Edits to a minibinder against dihydrofolate reductase

The target was dihydrofolate reductase from Erysipelotrichaceae.

Target sequence: MITCIVAMDEQAHIGFQGHMPWHIPEELYLFQQLTLHHTILMGRKTWESIGRPLPERKMLIASRTKHEYPYEQVQIVKDVTAILQYYQHSKEELMVCGGREIYQLSLPYAHRIYISIIKGIYPSDTSFPSYDESDFICMERIEYASFTWYYFQRKKDVSCDL

Starting minibinder sequence: MKKKTEEELFEEAFEIFEKEAKKEFIAENGESSLEGPDGGQIYYNFLLSKMDEFEEIFEKLKKEQQ

Here is the predicted structure of the unmutated complex.
Amino acid sequence: MITCIVAMDEQAHIGFQGHMPWHIPEELYLFQQLTLHHTILMGRKTWESIGRPLPERKMLIASRTKHEYPYEQVQIVKDVTAILQYYQHSKEELMVCGGREIYQLSLPYAHRIYISIIKGIYPSDTSFPSYDESDFICMERIEYASFTWYYFQRKKDVSCDL
Amino acid sequence: MKKKTEEELFEEAFEIFEKEAKKEFIAENGESSLEGPDGGQIYYNFLLSKMDEFEEIFEKLKKEQQ
Repeated sequence: MITCIVAMDEQAHIGFQGHMPWHIPEELYLFQQLTLHHTILMGRKTWESIGRPLPERKMLIASRTKHEYPYEQVQIVKDVTAILQYYQHSKEELMVCGGREIYQLSLPYAHRIYISIIKGIYPSDTSFPSYDESDFICMERIEYASFTWYYFQRKKDVSCDL
Repeated sequence: MKKKTEEELFEEAFEIFEKEAKKEFIAENGESSLEGPDGGQIYYNFLLSKMDEFEEIFEKLKKEQQ
């Protein structure tokens, strides 16, 4: 099971390397609640901007040059495609948390997309990658004071109980 | 007895949490780190890594209200 989770502004800006901060307590909390006890996949630059492990989450860091970090819960992944192919057919959930390159690789495999649309437009040089939005259906929409949260599910992955 | 909404408890919990988290961030990184070009993002990511501490405070406040 592969879920892409992302926060973006009203023009799909996601920032990169320390340049898209919004200070929204409810979004921080929601991100934790949605990712807790799952495995996270992220790029090296996204990981370096966090700088420490997220508690109670296994972290897979995409890097071709780094061999390990000094944290038991953090593992380097050199072959992102192999990880995506494994989790595509697994009962376990992989939470894909950016950046743009990792989203771009992961979106063809994604069963779900969780999107926070932050009110306003922020300076940025990075946007969420294009994908075939017609492959997904909106399952849930929740309005918060500073953002709207969306849950999208891939149409071919919708279970039918007969 | 006046009962706070979950939103009011959330805001209270975040104020308590951030007061201590900001002190910790400054102790680890220096006060000037908040003012650099990347300071806001570094601080935001620090808070993200500490949200388990926020949740403990939030659950405690909810429990104390019954």

Every structure and binding outcome described here came from computation, and nothing was measured.

The first variant combined N45V and M51I in the binder's second helix. N45 had hydrogen-bonded to target S49 and touched target I50, while M51 lay against target L28, Y29 and Q32. Predicted binding was weaker, and the starting design remained the parent sequence. The complex could not be modelled reliably. Both new residues branch close to the backbone and may have fitted the helix poorly, but their effects could not be separated.

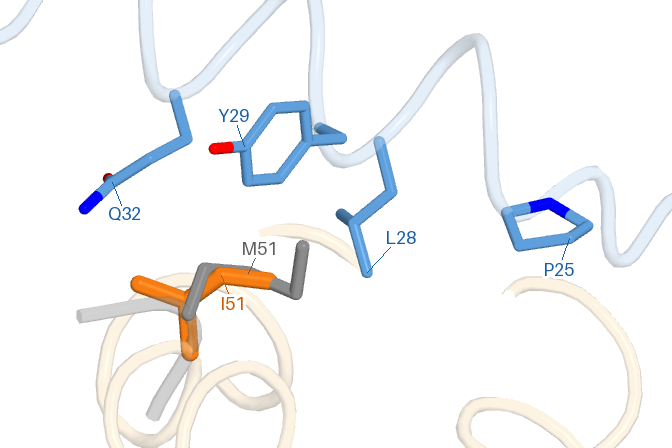
M51I beside target P25, L28, Y29 and Q32, with the old side chain in gray, the new one in orange and target residues in blue. Here and below, any dashes link polar atoms that lie close in one sampled model; the text goes by what most predictions agree on, which may be fewer bonds.

The next variant paired S49Y with M51L. Binder S49 had touched target R52, and M51 had contacted target L28, Y29 and Q32. Predicted binding was essentially unchanged, so neither edit was kept. The tyrosine reached target P55 as well as R52, whereas the leucine held L28 and Q32 but lost Y29. Added and lost contacts may have offset each other.

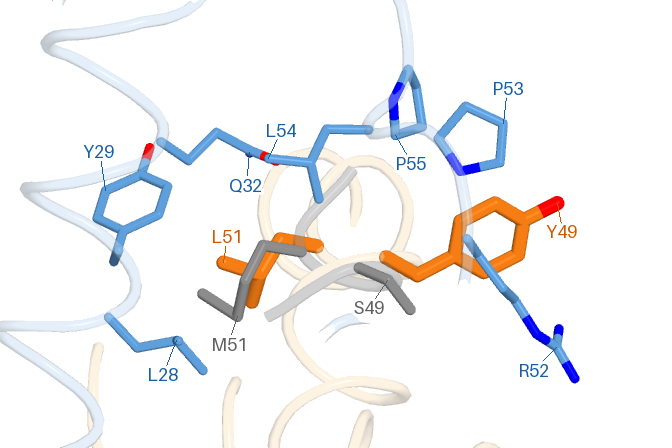
M51L and S49Y with target L28, Y29, Q32, R52 and P55.

F10N replaced a ring in the binder's first helix that had rested against target P25, E26 and Y29. The result was a large predicted loss, and the edit was discarded. No dependable binding mode emerged. A small, polar amide probably could not cover the proline and tyrosine rings as phenylalanine had.

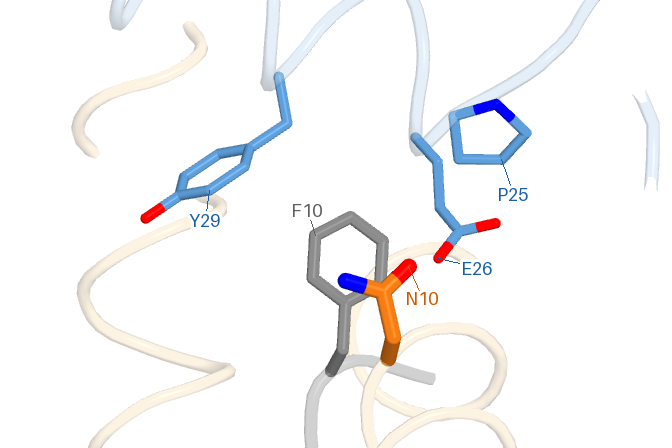
F10N facing target P25, E26 and Y29.

N45F was then tested with D52Q. Binder N45 had contacted target S49 and I50, and D52 had touched target P55 and made a backbone hydrogen bond with Q32. The pair was computed to be neutral and was not retained. The phenylalanine lay against target T46 and I50, while the glutamine only grazed Q32 and E56. Nonpolar contact may have compensated for the lost hydrogen bonds, which did not appear indispensable.

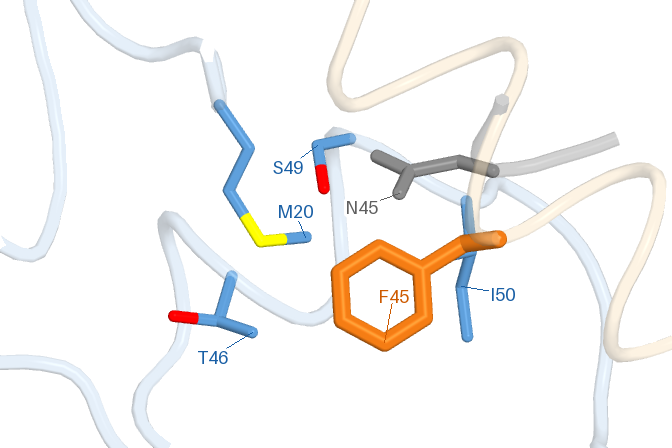
N45F among target M20, T46, S49 and I50.

F10V put valine in place of the ring that covered target P25, E26 and Y29. This edit was computed to be unfavorable and was dropped. The binder's placement became uncertain. Since valine is nonpolar but short, hydrophobic character alone was apparently insufficient at this position.

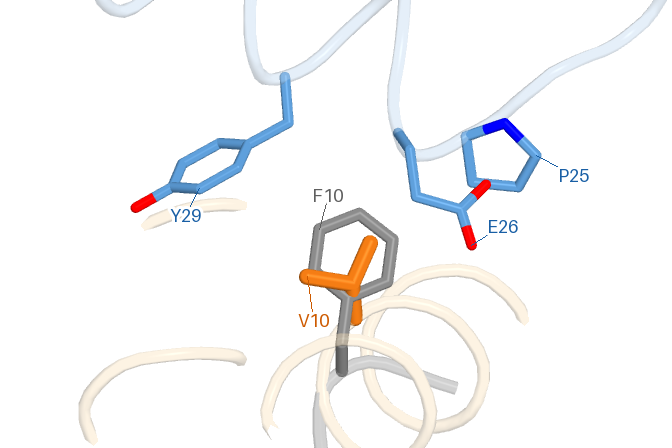
F10V next to target P25, E26 and Y29.

Another variant combined F10I and F58Q. Both binder phenylalanines had touched target Y29, one from each helix, and F10 also met P25 and E26. Predicted binding was much weaker, and the parent sequence stood. The model gave no trustworthy interface. Removing two rings from around target Y29 plausibly dismantled an aromatic cluster, although the separate cost of F58Q remained unknown.

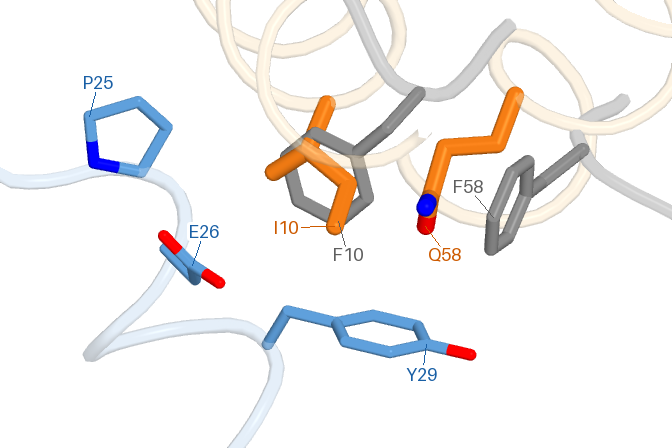
F10I and F58Q with target P25, E26 and Y29.

M51Y exchanged the binder methionine lying against target L28, Y29 and Q32 for tyrosine. It was computed to be strongly unfavorable and was rejected. A reliable complex was not obtained. Leucine had been tolerated here in a paired variant, so the site may have accepted a moderately sized aliphatic chain while lacking room for a rigid ring.

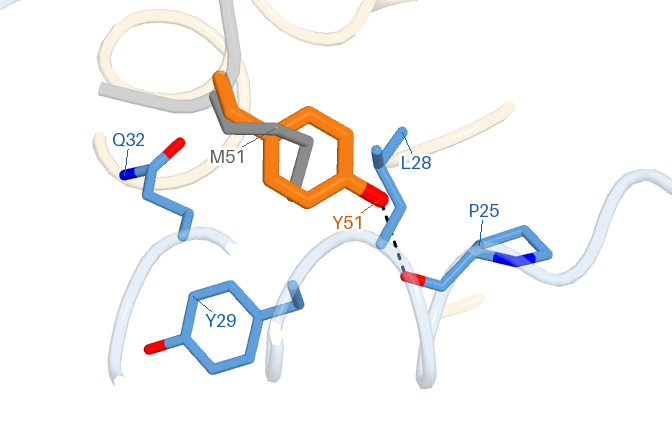
M51Y alongside target P25, L28, Y29 and Q32.

S49I altered the binder serine that touched target R52. Predicted binding was stronger, and this variant became the parent sequence. The isoleucine contacted target I50 as well as R52. Nearby, binder L48 gained target L54, while N45 lost some of its contact with target S49. The likely benefit was nonpolar cover for target I50 and the aliphatic stem of R52; the earlier tyrosine had extended toward P55 instead.

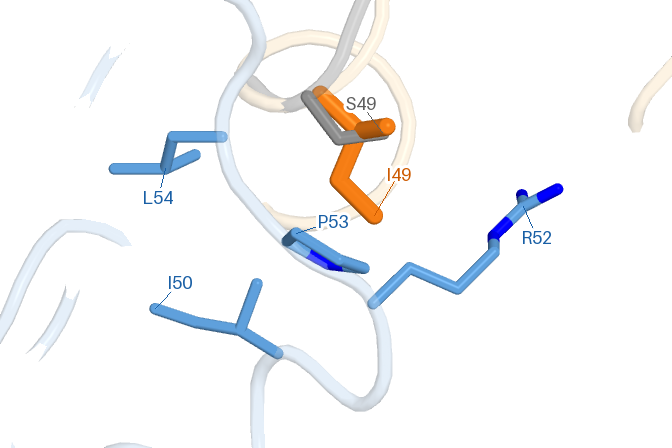
S49I with target I50, R52, P53 and L54.

F14W enlarged a ring in the first helix that, in this parent sequence, touched target H23 and P25. The edit gave a predicted gain and was carried forward. The tryptophan kept target P25 and reached L28 in place of H23. Its broader ring probably covered this nonpolar surface more fully. Elsewhere, binder M51 lost its backbone hydrogen bond with target Q32.

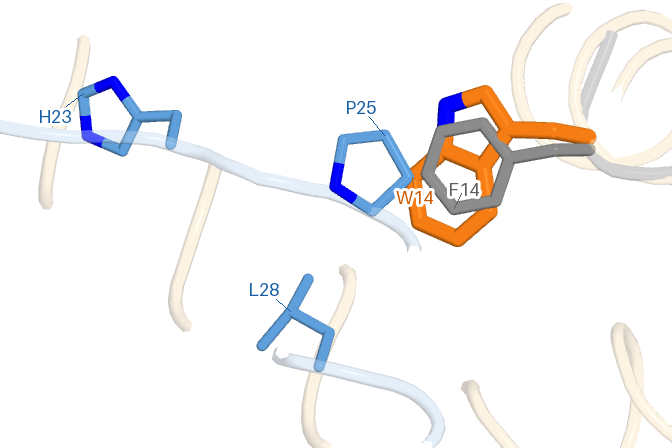
F14W near target H23, P25 and L28.

E11K and G40E were introduced together. Binder E11 had no persistent contact with the target, and G40, in the second helix, only brushed target H23. The pair was computed to be favorable, and both edits entered the parent sequence. The new glutamate rested against target H23, while the lysine stayed clear of the interface. That contact, steadier helix formation after removal of a glycine, or the altered surface charge could each have contributed.

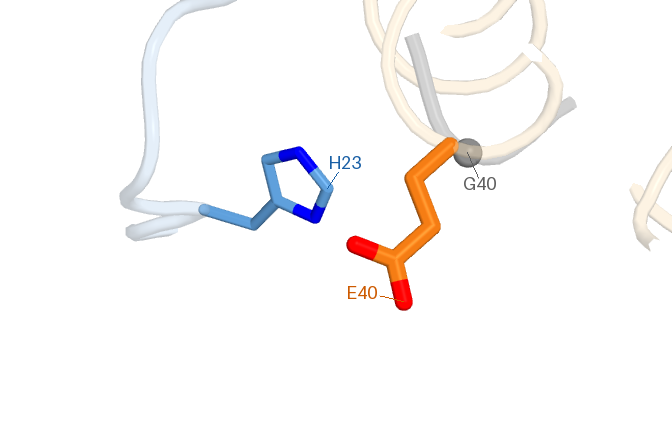
G40E beside target H23.

The following variant carried I49M and D52S. Binder I49 had lain against target I50 and R52, while D52 now made only slight contact with target Q32 and P55. There was no appreciable predicted change, and the edits were set aside. The methionine kept target R52 and traded I50 for L54, and the serine skimmed Q32 and E56. Binder E28 lost its salt bridge to target R52, and W14 lost target L28. Methionine may have supplied comparable nonpolar cover, but the contacts did not explain why these losses were tolerated.

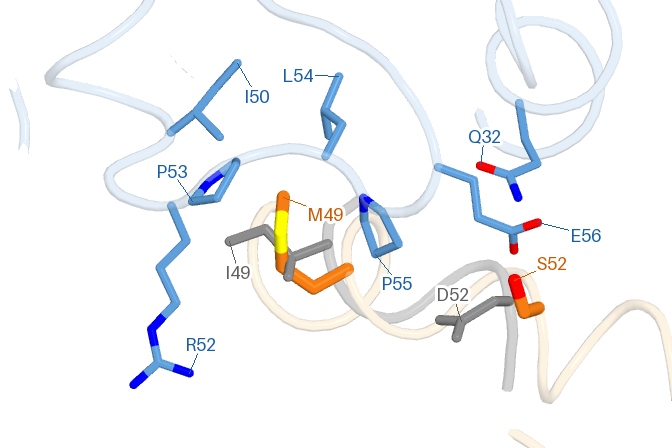
I49M and D52S with target Q32, I50, R52, L54, P55 and E56.

F46Y added a hydroxyl to the binder ring that lay against target R52. Predicted binding stayed about level, and phenylalanine was retained. The tyrosine made only marginal contact with R52, and binder W14 again lost target L28. Neither contact seemed decisive by itself.

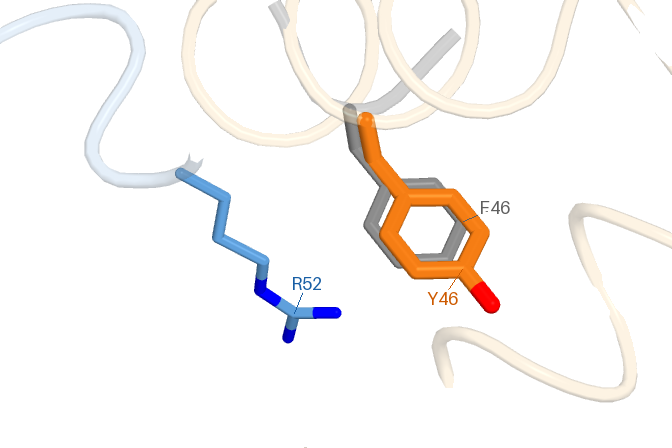
F46Y next to target R52.

L48K placed a charged residue where the binder leucine had met target L28, F31 and L54. The edit was computed to be roughly neutral and was not adopted. The lysine touched only target L28, and binder E40 lost target H23. Lysine's aliphatic stem may have partly substituted for leucine, though the contacts alone did not account for such tolerance at a nonpolar site.

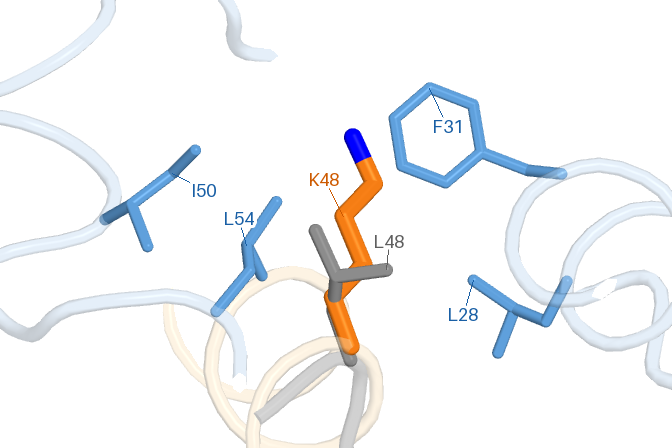
L48K among target L28, F31, I50 and L54.

W14F and E40G restored two starting residues while leaving K11 in place. Binder W14 had contacted target P25 and L28, and E40 had touched target H23. The outcome was a predicted loss, so the parent sequence was kept. The phenylalanine held only target P25, and the glycine made no lasting contact. This suggested that W14 and E40 were useful as a pair and that K11 could not make up for them.

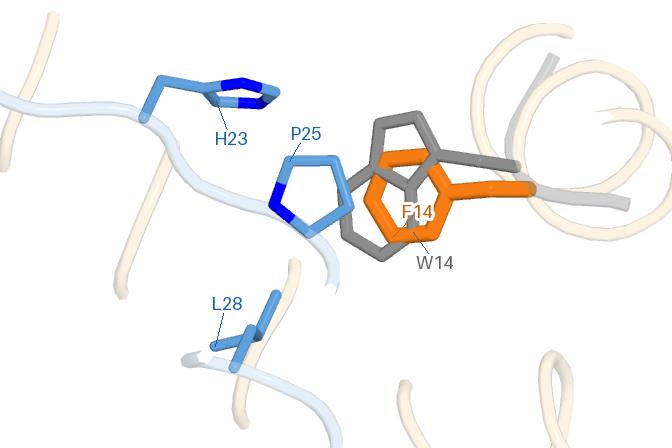
W14F with target H23, P25 and L28.

Y44K replaced a ring in the second helix that lay against target H23 and L28. Predicted binding was weaker, and the edit was not taken forward. The lysine kept target H23 and hydrogen-bonded to the backbone of target M20 and W22, but both it and binder L48 lost target L28. Binder E40 also lost H23. The new hydrogen bonds apparently did not repay the loss of aromatic and nonpolar contact.

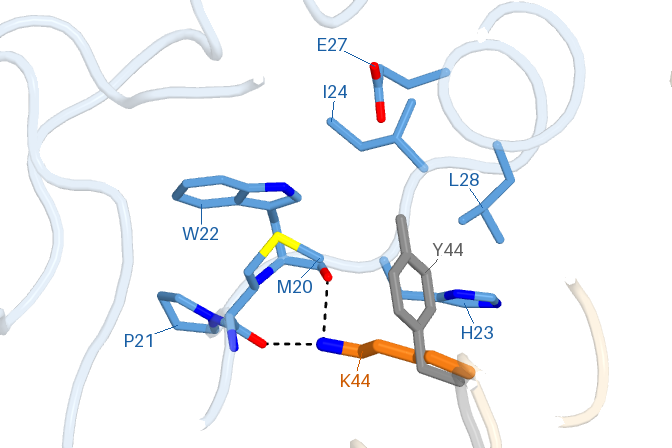
Y44K near target M20, W22, H23 and L28.

D52N was combined with E55V. Binder D52 had lightly touched target Q32 and P55, while E55 contacted target Y29 and hydrogen-bonded to Q32 and Q33. The pair was computed to be favorable, and both edits were kept. The asparagine formed hydrogen bonds with target Q32 and E56, and the valine touched only Y29. A neutral amide probably suited the acidic E56, with a reach that glutamine and serine had not matched, while valine offered Y29 a nonpolar neighbor. Neither edit was tested alone, so the gain could not be assigned to either.

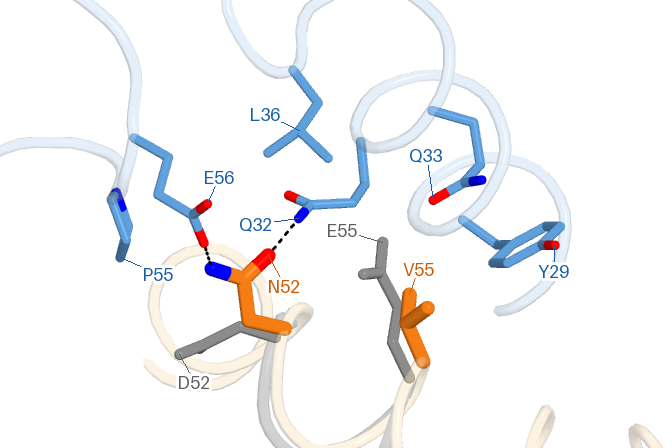
E55V and D52N with target Y29, Q32, Q33, P55 and E56.

This variant was the best overall, carrying E11K, F14W, G40E, S49I, D52N and E55V. Its predicted binding was much stronger than that of the starting design, and its interface was modelled with confidence.

Final sequence: MKKKTEEELFKEAWEIFEKEAKKEFIAENGESSLEGPDGEQIYYNFLLIKMNEFVEIFEKLKKEQQ

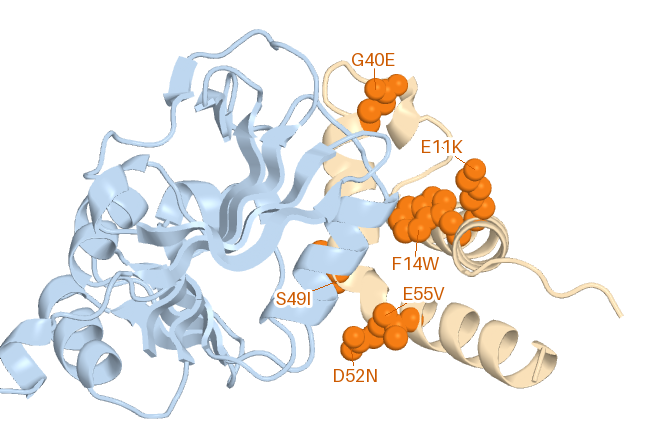
The final complex, with the target in pale blue, the binder in pale orange and side chains that differ from the start as orange spheres.

Overall, the predictions favored a binder that covered target P25, L28 and Y29 with large nonpolar side chains. They preferred phenylalanine at binder position 10, tryptophan at 14 and tyrosine at 44, with methionine, or possibly leucine, at 51. Binder F54, V55 and F58 completed the cover of target Y29, although none was tested individually. Beside target I50 and R52, binder position 49 favored a hydrophobic chain such as isoleucine over serine. Asparagine at binder position 52, facing target Q32 and E56, and glutamate at 40 belonged to favorable pairs of edits, while positions 46 and 48 tolerated the replacements tried.

The predictions argued against smaller residues at binder position 10, a bulky ring at 51 and lysine at 44. They also disfavored N45V together with M51I, and did not reward new hydrogen bonds made at the expense of nonpolar cover on target L28.